User: Which surface of glutaredoxin does this 79-residue minibinder cover?

Target: MKVTVIGSHLCPDTLYALCKLTEKQADIDFKNLSASLPDLKQYLAVREQNEMYESVRRAGGIGIPYFELEDGTGTLDLNEVLARI

Starting binder: SSELIERIFSEFSKFYGIPESEVRSYVESFAEENGLSLLTGRGLMELLKRAVDDVEDEEEAEILANFFVFAEIEFANNN

Reply: It covers a helical face of the target that includes L40, L44, R47 and E48, the loop around I62, and the stretch from L10 to P12, mainly using its own third and fourth helices. All structures and effects here are computed rather than measured, with each outcome drawn from a comparison of predicted interfaces. Each mutant is built on and judged against the incumbent, the best binder so far.

User: What does I to F at position 73 do?

Reply: I73, in binder helix 4, rests against target L10 and C11. Predicted affinity decreases sharply. The mutant cannot be placed reliably on the target, possibly because the ring is too bulky for this site.

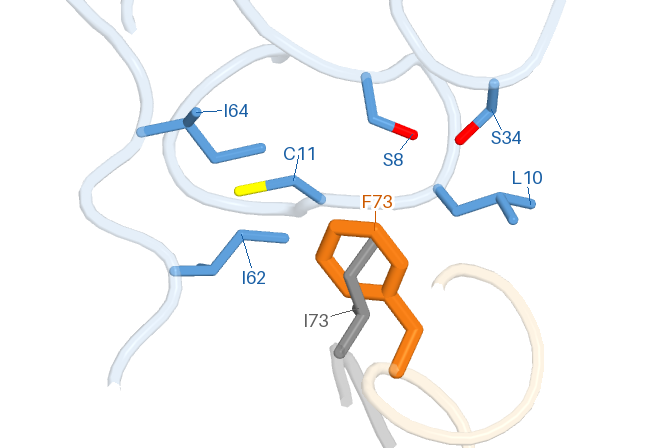
I to F at position 73, with the old side chain gray, the new one orange, and target residues including L10 and C11 blue. Here and below, any dashes link polar atoms that lie close in one sampled model; the text goes by what most predictions agree on, which may be fewer bonds.

User: And R to H at position 42?

Reply: R42, in binder helix 3, has no consistent target contact. The mutation is predicted to improve binding greatly, making this the incumbent. H42 hydrogen-bonds to the backbone of target R58 and lies against R58, A59 and G60, so its compact ring may suit that loop. Binder I73 also gains target I64, while binder M45 loses target Y43 and I62.

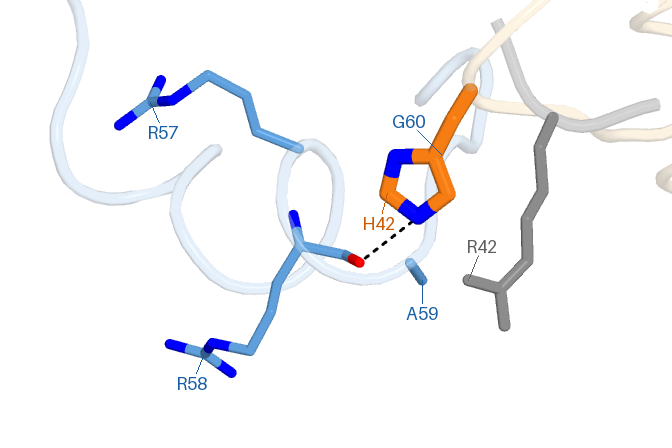
R to H at position 42 beside target R57 to G60, with the old binder overlaid on the new pose.

User: What about V to W at position 52?

Reply: V52, in binder helix 3, nestles among target L40, K41 and L44. A large decrease in affinity is predicted. Tryptophan keeps K41 and L44 but loses L40, suggesting that it cannot settle where the small valine fits.

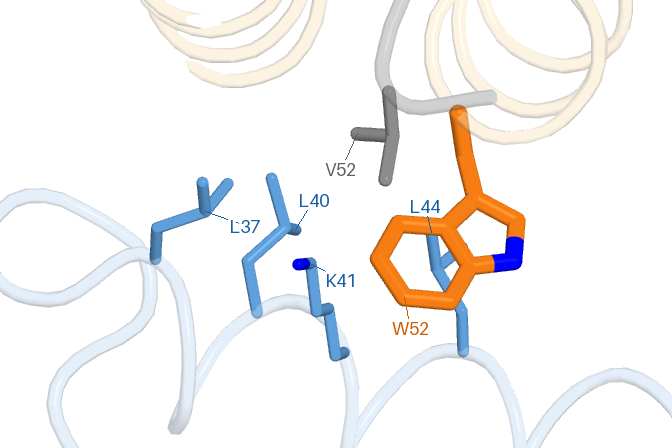
V to W at position 52 near target L40, K41 and L44.

User: E to Y at position 59, with N to Q at position 77?

Reply: In binder helix 4, E59 has no stable target contact and N77 grazes target P12. Predicted affinity increases, and both mutations carry forward. Binder Y59 still lacks a partner, but Q77 sits against P12, perhaps through its longer reach. Binder H42 adds a hydrogen bond to the target G60 backbone, and binder M45 regains target I62. Neither mutation can be credited alone.

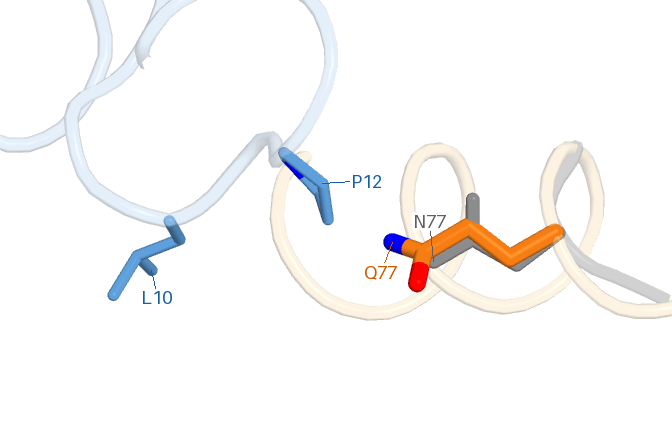
N to Q at position 77 near target L10 and P12.

User: How does M to F at position 45 fare?

Reply: M45, in binder helix 3, lies against target R47 and I62. Phenylalanine is predicted to impair binding severely. It keeps R47 but trades I62 for target Y43. Flexible methionine probably follows this surface better than a rigid ring.

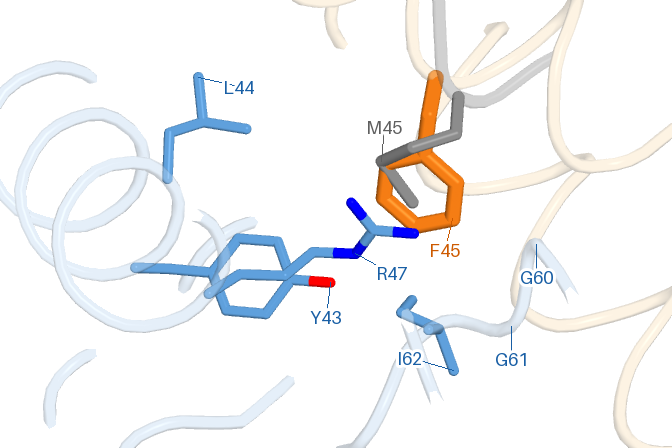
M to F at position 45 among target Y43, R47 and I62.

User: And L to F at position 48?

Reply: L48, in binder helix 3, meets target L40. Predicted affinity decreases steeply. No reliable bound arrangement emerges, so crowding by the ring is only a possible explanation.

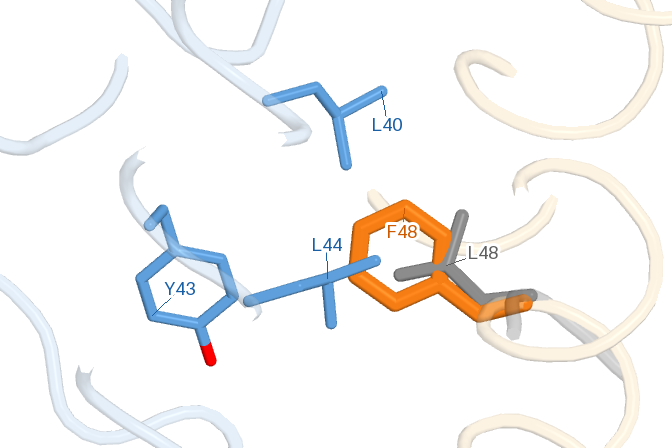
L to F at position 48 near target L40, Y43 and L44.

User: What happens with F to A at position 15?

Reply: F15, in binder helix 1, touches target L10. Predicted affinity is essentially unchanged, and the incumbent stays. Alanine loses the contact, which suggests that it contributes little.

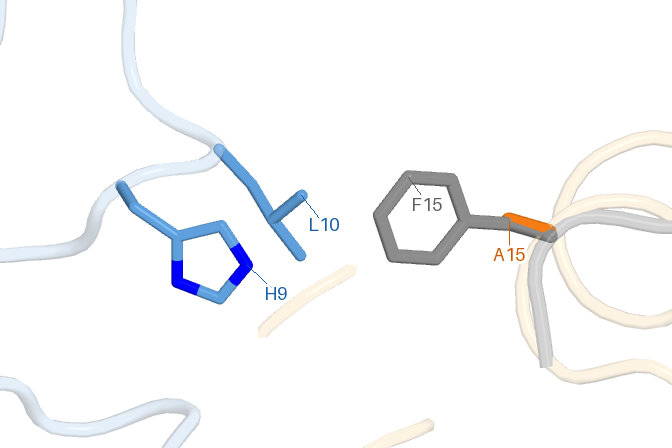
F to A at position 15 beside target H9 and L10.

User: A to L at position 61, plus E to L at position 72?

Reply: In binder helix 4, A61 has no regular target partner, while E72 contacts target I62. The pair is predicted to improve binding and joins the incumbent. Binder L61 reaches target L37, and L72 keeps I62. Both now match a nonpolar side chain to a nonpolar partner, so either or both could account for the gain.

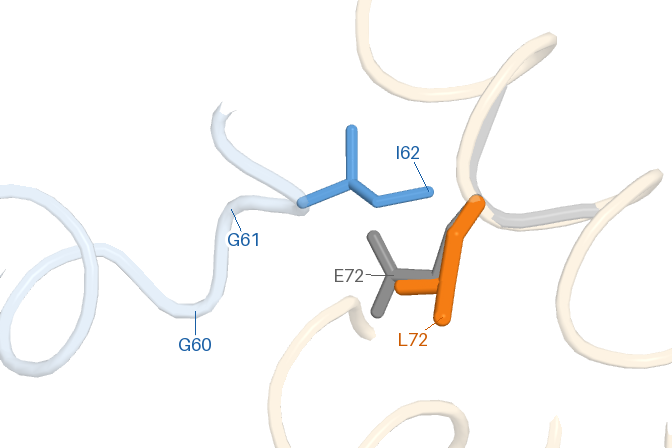
E to L at position 72 beside target G60, G61 and I62.

User: M to D at position 45, with F to L at position 70?

Reply: Binder M45 contacts target R47 and I62, and F70, in binder helix 4, brushes target L10. Predicted affinity decreases greatly, and the binder's placement becomes uncertain. Burying a charge near I62 could be costly, though the mutation at 70 may contribute.

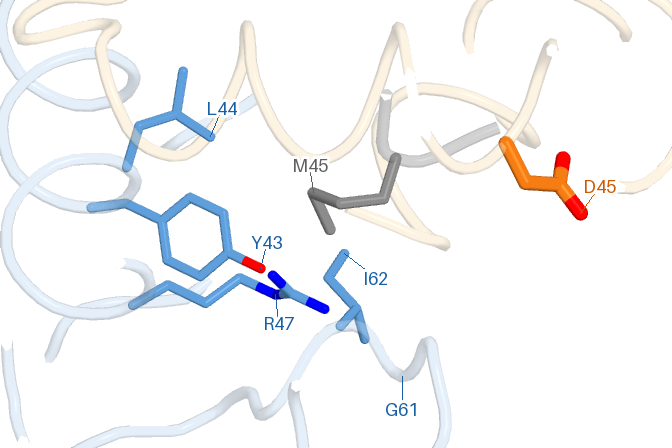
M to D at position 45 near target R47 and I62, with the mutant overlaid on the earlier pose.

User: What about K to L at position 49 and L to F at position 72?

Reply: K49, in binder helix 3, forms a salt bridge with target E48, despite the nearby positive charge of target R47. Binder L72 touches target I62. Together the mutations are predicted to impair binding heavily. L49 contacts target L44 and E48, and F72 spreads across target G60 to I62, while binder M45 loses I62. The missing salt bridge, crowding by the ring, or both may be responsible.

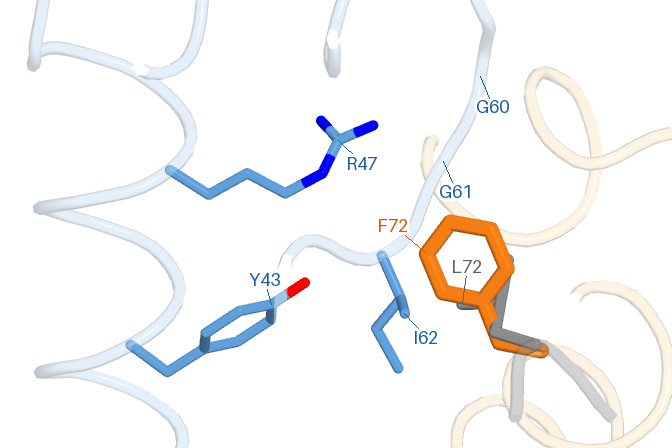
L to F at position 72 near target G60, G61 and I62.

User: F to R at position 15, together with H to R at position 42?

Reply: Binder F15 touches target L10, and H42 hydrogen-bonds to the target backbone at R58 and G60. Predicted affinity holds about level, so the incumbent remains. R15 keeps L10, and R42 now bonds to the R58 backbone, as it does not in the starting binder. Engaging that backbone may matter more than histidine itself, though the contacts don't explain why arginine manages it here.

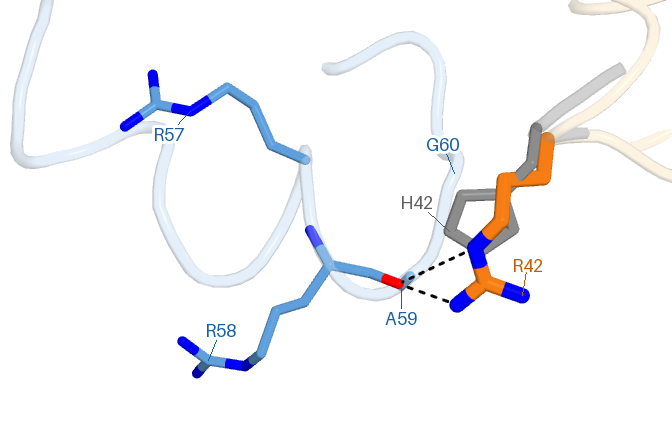
H to R at position 42 beside target R57 to G60.

User: F to E at position 15 and G to S at position 41?

Reply: Binder F15 rests on target L10, while G41, in binder helix 3, skims target G60. Little change in binding is predicted, and neither mutation is kept. E15 only grazes L10 and S41 still skims G60, consistent with both being peripheral.

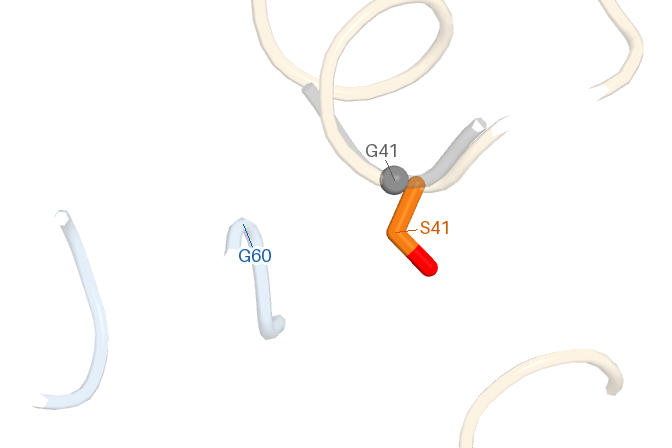
G to S at position 41 beside target G60.

User: L to F at position 48, with L to A at position 72?

Reply: These binder leucines contact target L40 and I62, respectively. Modelled affinity decreases sharply. F48 touches target L40, Y43 and L44, and A72 retains I62. Since F48 alone is already strongly unfavorable, it probably contributes here despite its additional partners.

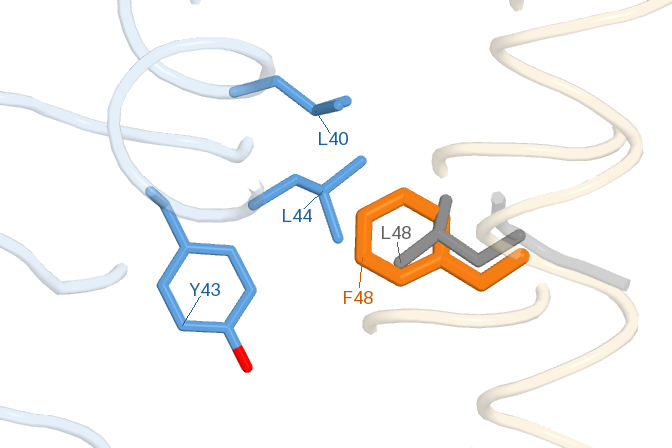
L to F at position 48 among target L40, Y43 and L44.

User: How about F to Y at position 15 and N to Q at position 66?

Reply: Binder F15 meets target L10, and N66, in binder helix 4, lightly touches target S34. Predicted affinity barely moves, leaving the incumbent in place. Y15 keeps L10 and hydrogen-bonds to target H9, while Q66 loses S34. The new bond may merely replace one with water.

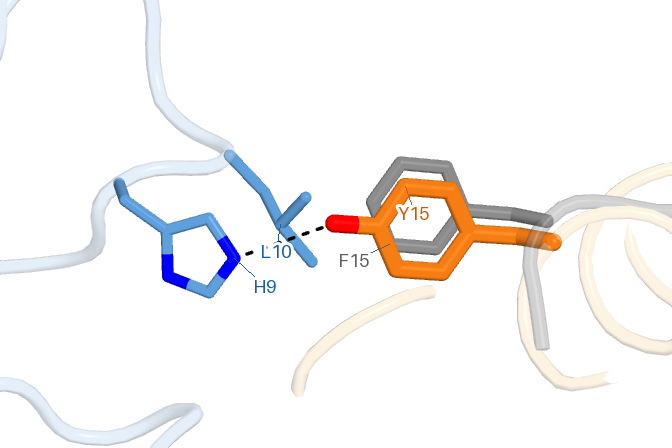
F to Y at position 15 beside target H9 and L10.

User: And L to M at position 72?

Reply: Binder L72 sits against target I62. Binding is predicted to stay much the same, so leucine remains. M72 contacts target G61 and I62, while binder M45 loses I62, changes that may offset each other.

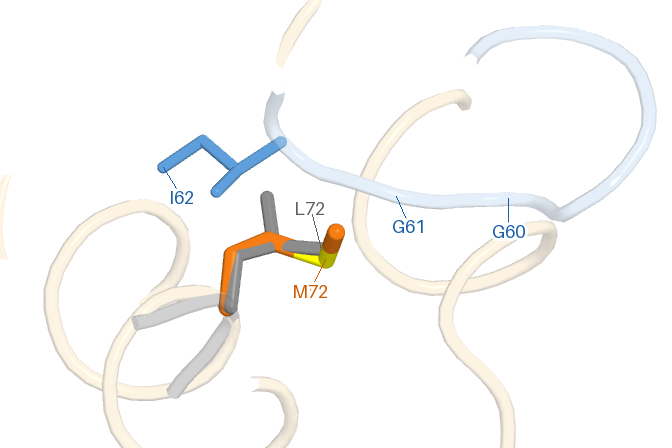
L to M at position 72 beside target G60, G61 and I62.

User: V to E at position 52, plus N to S at position 66?

Reply: Binder V52 contacts target L40, K41 and L44, and N66 brushes target S34. This pair is predicted to impair binding. E52 loses L40 and forms no salt bridge with K41, S66 has no lasting contact, and binder M45 loses target I62. Tryptophan at 52 also loses L40, hinting that this contact matters, though the two mutations here aren't separated.

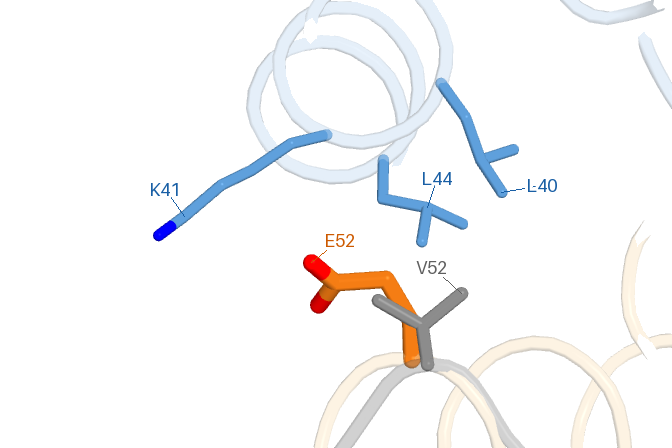
V to E at position 52 near target L40, K41 and L44.

User: G to A at position 41, with M to F at position 45?

Reply: Binder G41 grazes target G60, and M45 lies against target R47 and I62. Predicted affinity decreases by a wide margin. A41 presses on G60, and F45 touches target Y43, R47, G61 and I62. Phenylalanine fares badly alone too, and I62 is retained here, so its shape seems a likelier cause than any single lost contact.

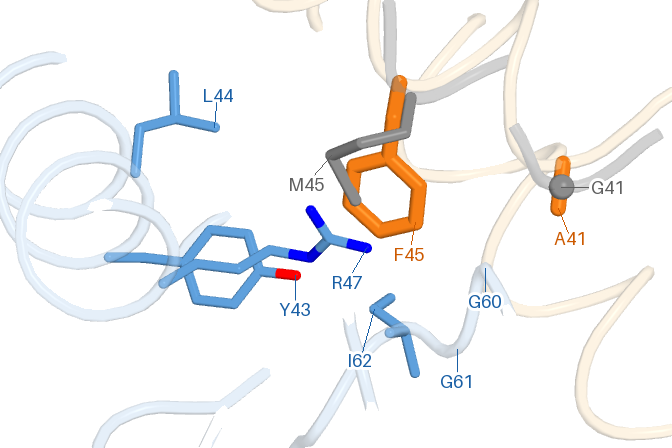
M to F at position 45 and G to A at position 41 near target Y43, R47, G60 and I62.

User: Which design ranks best, and what does this target want?

Reply: The best carries R to H at position 42, E to Y at position 59, A to L at position 61, E to L at position 72 and N to Q at position 77. Its interface is modelled with confidence, and its predicted affinity is far above the starting binder's.

Best binder: SSELIERIFSEFSKFYGIPESEVRSYVESFAEENGLSLLTGHGLMELLKRAVDDVEDEYELEILANFFVFALIEFAQNN

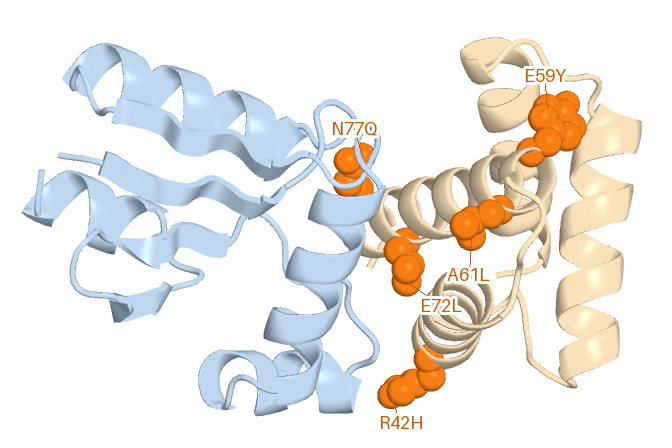
The whole final complex, with the target pale blue, the binder pale orange and side chains that differ from the start as orange spheres.

The predictions favor a nonpolar, nonaromatic center on the binder: M45 against target R47 and I62, L48 against target L40, V52 among target L40, K41 and L44, and I73 against target L10, C11 and I64. They also favor a hydrogen-bond donor at binder position 42 that reaches the target R58 backbone, with histidine the best supported.

Evidence from paired mutations supports leucine at binder positions 61 and 72, glutamine at 77, and lysine at 49 opposite target E48. Methionine serves about equally at 72, position 15 tolerates varied side chains, and Y59 has no evident interface role.

The predictions argue against aromatic rings at binder positions 45, 48, 52 and 73 and, less directly, acidic residues at 45 and 52. On this surface, a side chain's fit appears to count for more than how many neighbors it touches.